The target is an N-acetyltransferase.

Target sequence: MGCVAEIRVRVDGDLGVCVELLRDVHEVAGYPVNWPADARKWLTPEDGLGCWVAVSDGRVVGHVALTVNGADGVSVERLFVDPKATRAGIGRQLLDHSVKTAAELDRKLSLEVVANRGAAERLYRRAGWLETGRTPIDWAGDQASELIHFEAPTERQGSPYPTKWAEDGIRTGQ

Starting minibinder sequence: MSEEERPTEEEFREAEHKVRPIAQYADNNGTPEEAAEKKRLLNRLLDLKAAGELTREDIEEIVEAA

Folding the sequences together gives this model.
Amino acid sequence: MGCVAEIRVRVDGDLGVCVELLRDVHEVAGYPVNWPADARKWLTPEDGLGCWVAVSDGRVVGHVALTVNGADGVSVERLFVDPKATRAGIGRQLLDHSVKTAAELDRKLSLEVVANRGAAERLYRRAGWLETGRTPIDWAGDQASELIHFEAPTERQGSPYPTKWAEDGIRTGQ
Amino acid sequence: MSEEERPTEEEFREAEHKVRPIAQYADNNGTPEEAAEKKRLLNRLLDLKAAGELTREDIEEIVEAA
């Protein structure tokens, strides 16, 4: 699988473009659920460990931040990709970068996403992230009633065979 | 820390399940300052747990502040 974008550290000059990108994502996919009062500050969380952008053809097409999740953990936050980008894999590149970065820090990587059957939820499941819980929420309006907690897989090579799926492998797409 | 002060794993998980959604709510609906405040409470809960220093009193104080 070839890389579709370069992942690099976000610099201050990127913030304006990142806010514009976030607005496009918000309009198309409803992320974030509520537009932040100060988008520039929102994109730079106080407990941030780093922020990165995905660049394709000289243009910022994606974003991710990593934040503290206790002494042992890191959370993926502020993950979004330009809805007009036609190439597959940018979201996966940002996730893979996050996994590598968390491993370099020797920390467990997790994230939370609204249970709206959207592109982000599908991305995490296809990337082999494991649902570890759900929490009821009431702030997402009609978009979702639950927040899904995911943890990154502990082995990047995956299981030799997906026994659980084999037993349930007749399940039709829904 | 005495055994009486040390929370069970279930008590810790219950506290996390109360505080984490509050931090997420603030992140999605509050100011950056409110979001940071609630995230600091969540991280304090997690840090005390990881250090083996979390007490039931800590849980009570953190959950009340959240």

All structures and outcomes described here are computed predictions, and none has been tested by experiment.

## Variant 1: Gln24→Arg

With Gln24→Arg in place, the binder was predicted to roughly match the starting design, which remained the baseline. On the binder's first helix, Gln24 had hydrogen-bonded to target Glu112 and rested against it and Leu147. Arginine formed a salt bridge with Glu112, hydrogen-bonded to target Asn69 and Ser75, and touched Glu77. The binder docked differently, and the new charge pair brought no net gain.

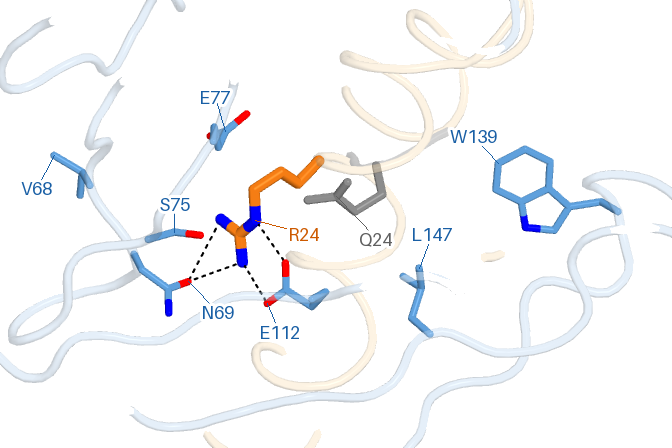
Gln24→Arg near target Asn69, Ser75, Glu77 and Glu112, with the old side chain gray, the new one orange and target residues blue. Each close-up shows one of several predicted models, with close polar atoms joined by dashes; some don't hold up in repeat predictions, and the text doesn't count them.

## Variant 2: Tyr25→Ala, Lys39→Tyr

Tyr25→Ala with Lys39→Tyr greatly weakened the predicted interaction. Binder Tyr25 had lain against target Trp139, while Lys39, on the second helix, had paired with target Asp47 and Glu77 and hydrogen-bonded to Thr67 and the Val68 backbone. The variant could not be placed reliably. Losing either the aromatic ring or the positive charge could have been responsible.

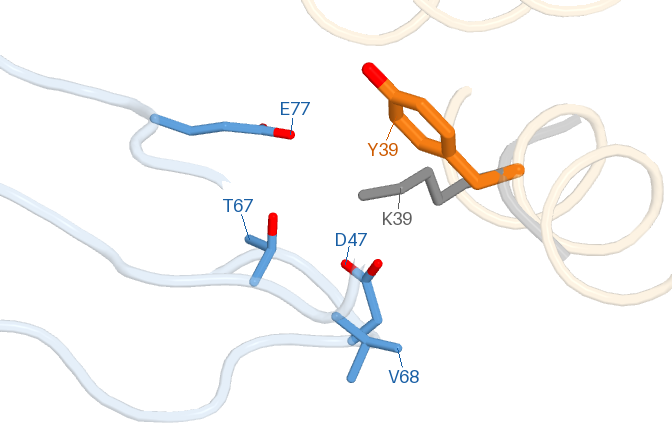
Lys39→Tyr, overlaid on the baseline pose, beside target Asp47, Thr67, Val68 and Glu77.

## Variant 3: Pro21→Met, Asp27→Arg

With Pro21→Met and Asp27→Arg, the binder was expected to bind less avidly. On the first helix, position 21 traded target Thr135 for Pro136 and Ile137. Position 27 gave up a salt bridge to target Arg78 and a backbone hydrogen bond to Trp42, pairing with Glu112 instead. The binder shifted and its Arg20 lost a hydrogen bond to target Asn69, so the new contacts may have come at the expense of better ones.

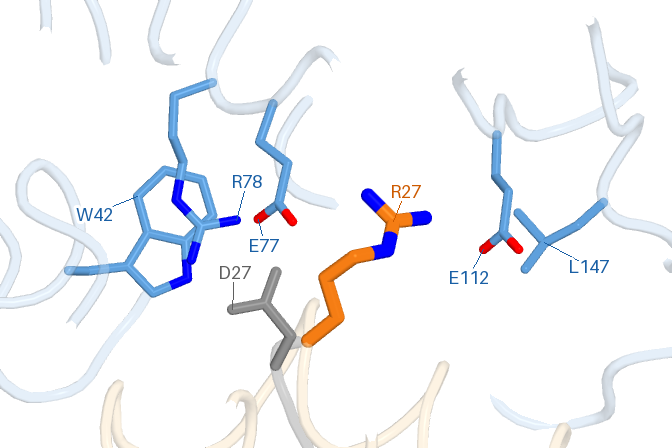
Asp27→Arg among target Trp42, Glu77, Arg78 and Glu112.

## Variant 4: Asn28→Asp, Ala36→Ser, Leu46→Lys

With Asn28→Asp, Ala36→Ser and Leu46→Lys, predicted binding suffered badly. The original residues had leaned on target Trp139, Glu46 and the Asn69–Gly70 segment, respectively. No dependable complex emerged. Putting charges at packing positions was a plausible cause, though the replacements could not be judged separately.

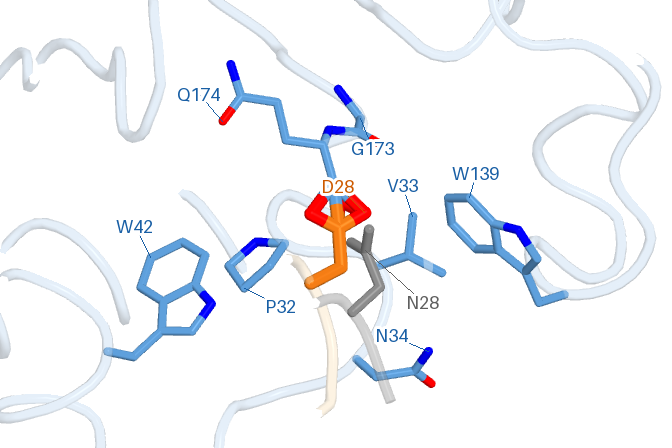
Asn28→Asp near target Asn34, Trp42 and Trp139.

## Variant 5: Asp47→Glu

With Asp47→Glu in place, the binder was predicted to fall far short of the baseline. Its Asp47, on the second helix, had hydrogen-bonded to the backbone of target Ala71. Glutamate kept the charge and added only a methylene group, yet the docking became uncertain, suggesting that side-chain length mattered here.

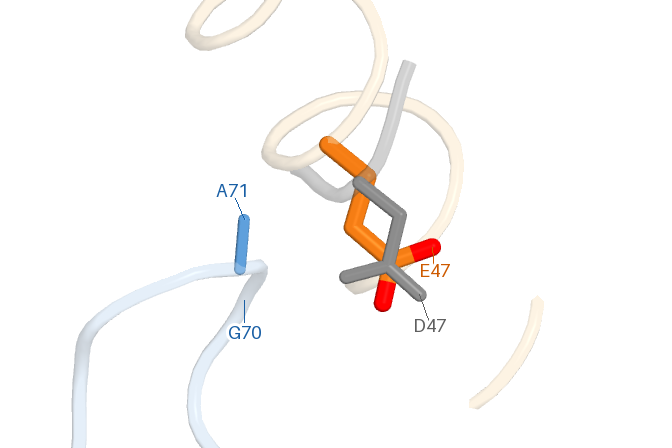
Binder Asp47→Glu beside target Gly70 and Ala71.

## Variant 6: Leu46→His, Asp47→Pro, Ala50→Val

Together, Leu46→His, Asp47→Pro and Ala50→Val severely weakened the modelled interaction. This stretch of the second helix had met target Asn69 through Ala71, with Ala50 just grazing Ala71 and Asp72. No trustworthy arrangement was found. Proline could not reproduce aspartate's hydrogen bond and may have distorted the helix, although the other replacements could also have contributed.

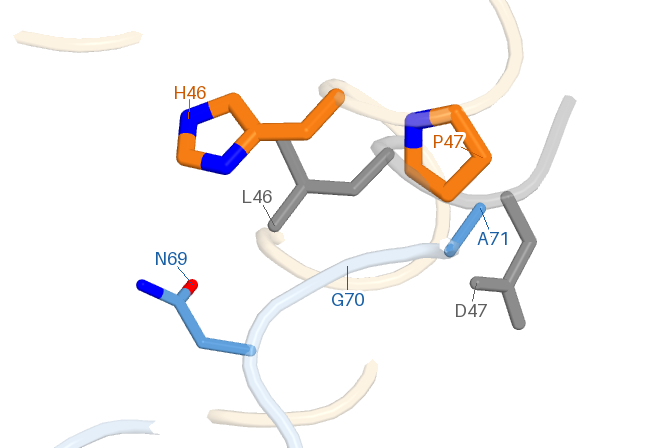
Leu46→His and Asp47→Pro beside target Asn69, Gly70 and Ala71.

## Variant 7: Gln24→Arg, Asn29→Gln

With Gln24→Arg and Asn29→Gln, the binder was expected to bind more avidly, and it became the baseline. Arg24 replaced a neutral hydrogen bond with salt bridges to target Glu77 and Glu112, while still touching Leu147. Gln29 lost asparagine's hydrogen bond to target Asn34 and only brushed that residue and Trp139. Since arginine alone had made little difference, the change at 29 may have helped it settle between the acids.

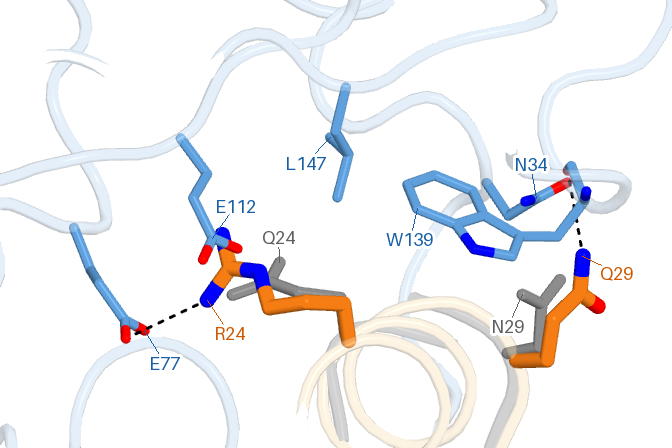
Gln24→Arg and Asn29→Gln with target Asn34, Glu77, Glu112, Trp139 and Leu147.

## Variant 8: Pro21→Ser

As for Pro21→Ser, predicted binding was essentially unaffected, and the baseline stood. Proline had rested on target Thr135, whereas serine hydrogen-bonded to target Glu112 in a different docking arrangement. The polar contact apparently only made up for what was lost.

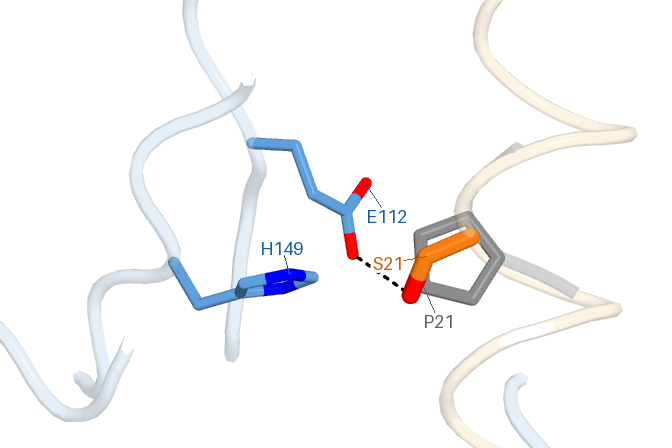
Pro21→Ser near target Glu112 and His149, with the old binder overlaid on the new pose.

## Variant 9: Pro21→Glu, Ala36→Leu, Asp47→Gly

With Pro21→Glu, Ala36→Leu and Asp47→Gly in place, the binder was predicted to underperform the baseline by a wide margin. These positions had contacted target Thr135, Glu46 and Ala71, respectively, and the variant found no convincing fit. Possible causes included extra negative charge facing an acidic surface, crowding at 36 and the missing side chain at 47.

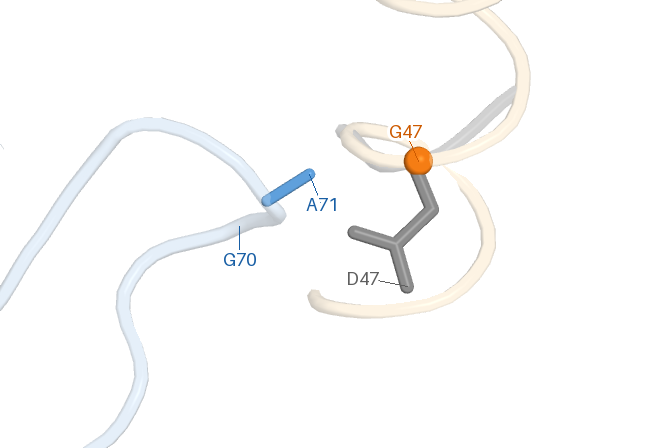
Binder Asp47→Gly, overlaid on the baseline pose, near target Gly70 and Ala71.

## Variant 10: Arg20→Gln, Arg40→Lys

The pair Arg20→Gln and Arg40→Lys sharply weakened the computed interaction, leaving the binder's placement unresolved. On the first helix, Arg20 had hydrogen-bonded to target Asn69 and paired with Glu112. On the second, Arg40 had paired with target Glu46. Glutamine removed a charge and lysine shortened the reach of another, and either might have mattered.

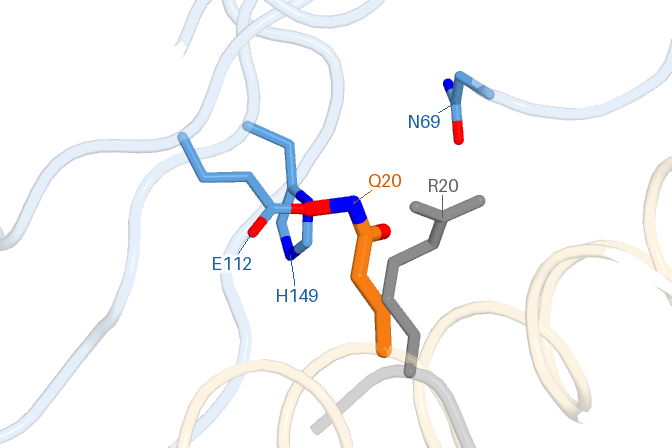
Arg20→Gln near target Asn69, Glu112 and His149.

## Variant 11: Arg24→Glu

With Arg24→Glu, the binder was expected to bind far less avidly, and no reliable complex was obtained. Arginine had bridged target Glu77 and Glu112. A carboxylate in its place would probably be repelled by both, which supported the idea that this site disfavored negative charge.

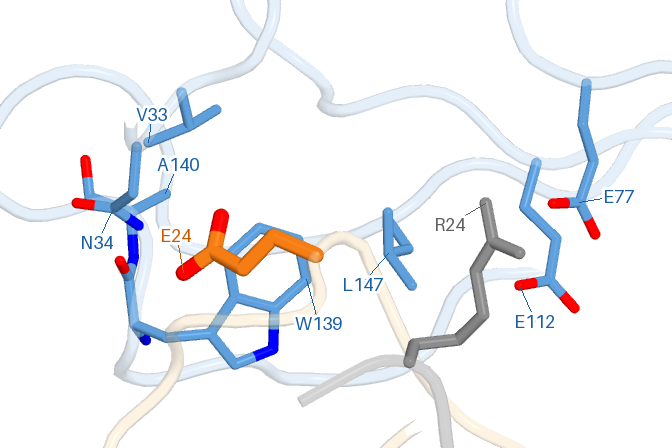
Arg24→Glu, overlaid on the baseline pose, among target Glu77, Glu112, Trp139 and Leu147.

## Variant 12: Gln29→Met, Pro32→Ala, Ser or Ala at 36

With Gln29→Met, Pro32→Ala and Ala36→Ser, predicted binding improved, and all three were carried forward. Met29 settled against target Asn34 and Trp139, which glutamine had only skimmed, plausibly because a flexible nonpolar chain suits an indole ring. On the second helix, Ala32 kept proline's contact with target Lys41, and Ser36 added a hydrogen bond to target Glu46. The gain could not be assigned to any one replacement.

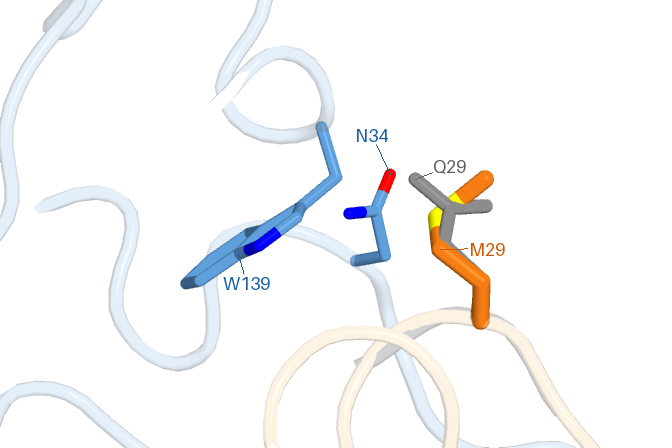
Gln29→Met beside target Asn34 and Trp139.

## Variant 13: Met29→Gln, Glu33→Tyr, Asn43→Arg

With Met29→Gln, Glu33→Tyr and Asn43→Arg in place, the binder was predicted to trail far behind the baseline, and its position was uncertain. The replacements removed the methionine against target Trp139, the acid paired with target Lys41 and the amide bonded to the target's Gly70 backbone. Earlier designs had docked with Gln29, making the other two likelier causes of so large a loss.

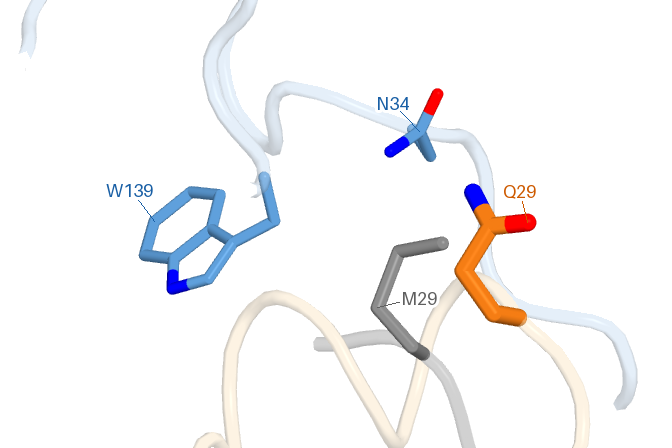
Met29→Gln beside target Asn34 and Trp139.

## Variant 14: Arg20→Tyr

Arg20→Tyr greatly weakened the predicted interaction. In this baseline, Arg20 had hydrogen-bonded to target Asn69 and lain against Glu112. Tyrosine gave no well-defined docking, perhaps because a rigid, neutral ring could not stand in for a flexible cation beside that acid.

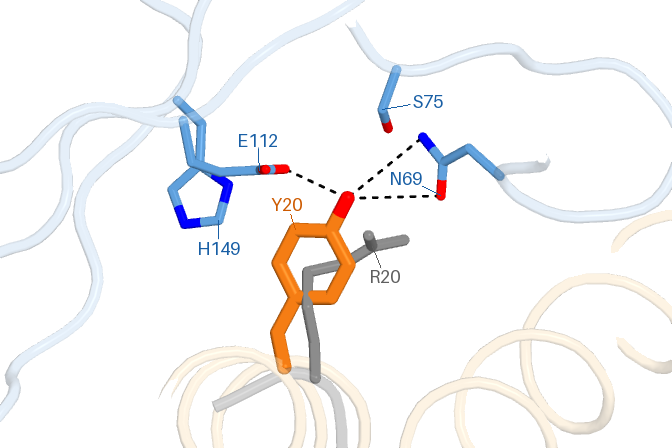
Arg20→Tyr near target Asn69, Ser75, Glu112 and His149.

## Variant 15: Pro21→Ser

With Pro21→Ser, the binder was expected to bind more avidly, and serine joined the baseline. It made no persistent contact with the target, but binder His17 took over proline's contact with target Thr135. Removing proline may have let the first helix seat itself better. The same replacement had been neutral in variant 8, so its value apparently depended on the surrounding sequence.

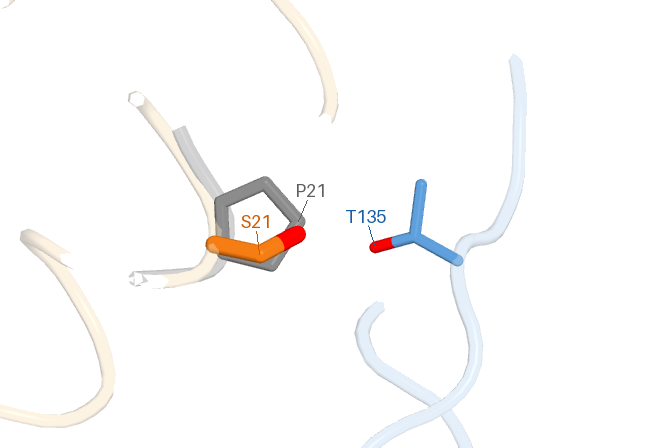
Pro21→Ser near target Thr135.

## Variant 16: Tyr25→Leu, Asn28→Phe

As for Tyr25→Leu with Asn28→Phe, modelled binding suffered heavily. Both positions still touched target Trp139, and Phe28 also reached target Val33. However, binder Arg24 lost its salt bridges to target Glu77 and Glu112, and binder Met29 came away from Trp139. New contacts from binder Arg20 to Glu112 and Ser21 to Trp139 evidently did not compensate. Reshaping the side chains around the tryptophan seemed to have displaced their neighbors.

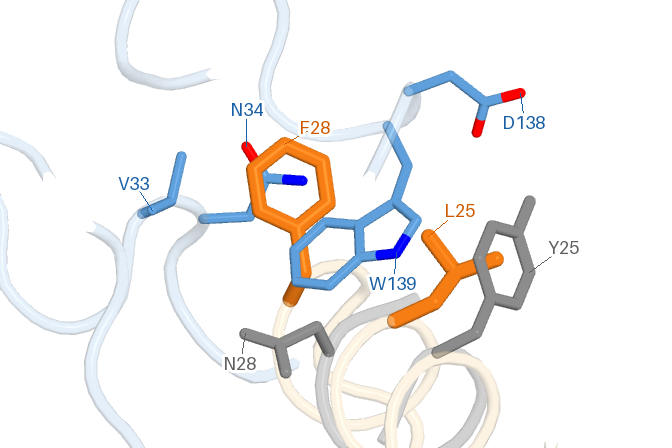
Tyr25→Leu and Asn28→Phe with target Val33, Asn34, Asp138 and Trp139.

## Variant 17: Tyr25→Leu, Lys39→Ile

With Tyr25→Leu and Lys39→Ile in place, the binder was predicted to do far worse than the baseline, and it lacked a credible placement. Leucine removed the aromatic ring beside target Trp139. Isoleucine could supply neither lysine's salt bridge to target Asp47 nor its hydrogen bonds to Thr67 and Val68. Either loss could have explained the result.

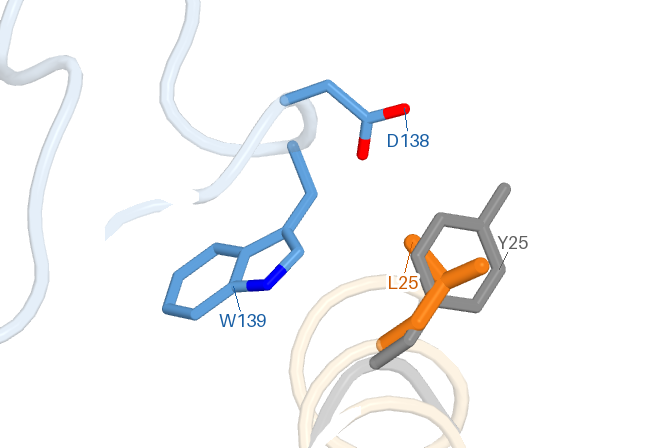
Tyr25→Leu, overlaid on the baseline pose, beside target Asp138 and Trp139.

## Variant 18: Asn43→Arg

On its own, Asn43→Arg severely weakened the computed interaction. Asparagine had hydrogen-bonded to target Asp47 and the Gly70 backbone while touching Val68. Arginine merely lay against that aspartate. Binder Lys39 also gave up its hydrogen bonds to target Thr67 and Val68, pairing with Glu77 close to the positive Arg78, and binder Leu46 left target Asn69. The longer side chain probably disrupted a closely fitted polar network, which may also have happened in variant 13.

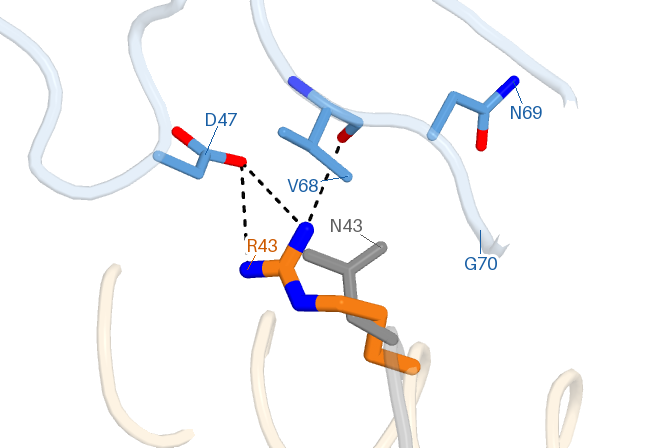
Asn43→Arg among target Asp47, Val68, Asn69 and Gly70.

## Variant 19: Asp27→Glu, Asn28→Asp, Ser36→Thr

With Asp27→Glu, Asn28→Asp and Ser36→Thr, the binder was expected to bind much less avidly. The original residues had engaged target Arg78 and Trp42, Trp139, and Glu46, respectively. Each change was chemically modest, and without a reliable complex the contacts could not identify the cause. Asn28→Asp had also appeared in variant 4, hinting that a charge beside Trp139 was unwelcome.

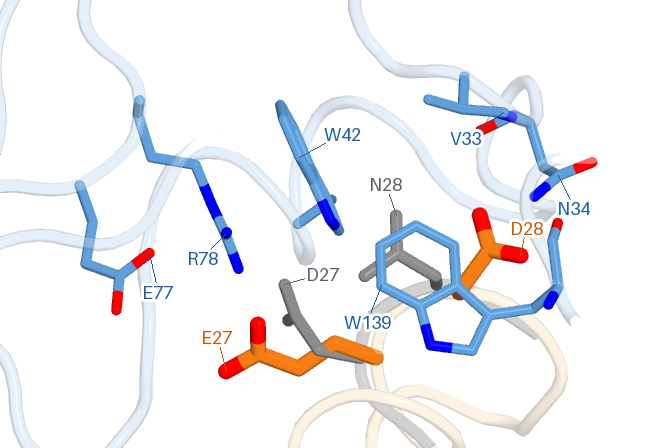
Asp27→Glu and Asn28→Asp, overlaid on the baseline pose, near target Trp42, Glu77, Arg78 and Trp139.

## What the target favored

The best design was variant 15, predicted to bind far better than the starting design. It carried Pro21→Ser, Gln24→Arg, Asn29→Met, Pro32→Ala and Ala36→Ser.

Final sequence: MSEEERPTEEEFREAEHKVRSIARYADNMGTAEEASEKKRLLNRLLDLKAAGELTREDIEEIVEAA

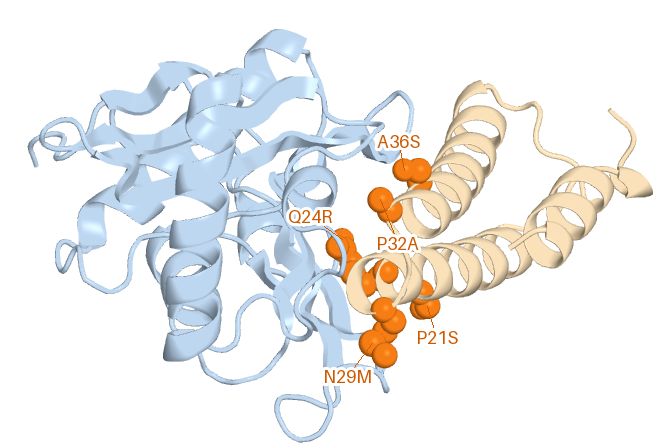
The final complex, with the target pale blue, the binder pale orange and side chains that differ from the start as orange spheres.

On the binder's first helix, the predictions favored arginines at 20 and 24, facing target Asn69, Glu77 and Glu112, and aspartate at 27, facing target Arg78. Binder Tyr25, Asn28 and Met29 gave target Trp139 uncharged surfaces to rest on. Serine at 21 helped only once the changes at 29, 32 and 36 were present.

On the second helix, they favored short polar side chains that could reach the target's backbone, namely Asn43 and Asp47. The best design also matched binder Glu33 with target Lys41, binder Lys39 with target Asp47, and binder Ser36 and Arg40 with target Glu46, while Leu46 covered target Asn69 and Gly70. These latter positions were changed only in combinations, so their individual needs were less certain.

The predictions argued most directly against an acid at 24, tyrosine at 20, and the longer arginine at 43 or glutamate at 47. More tentatively, they argued against removing the charge at 39 or altering positions 25 and 28 beside target Trp139.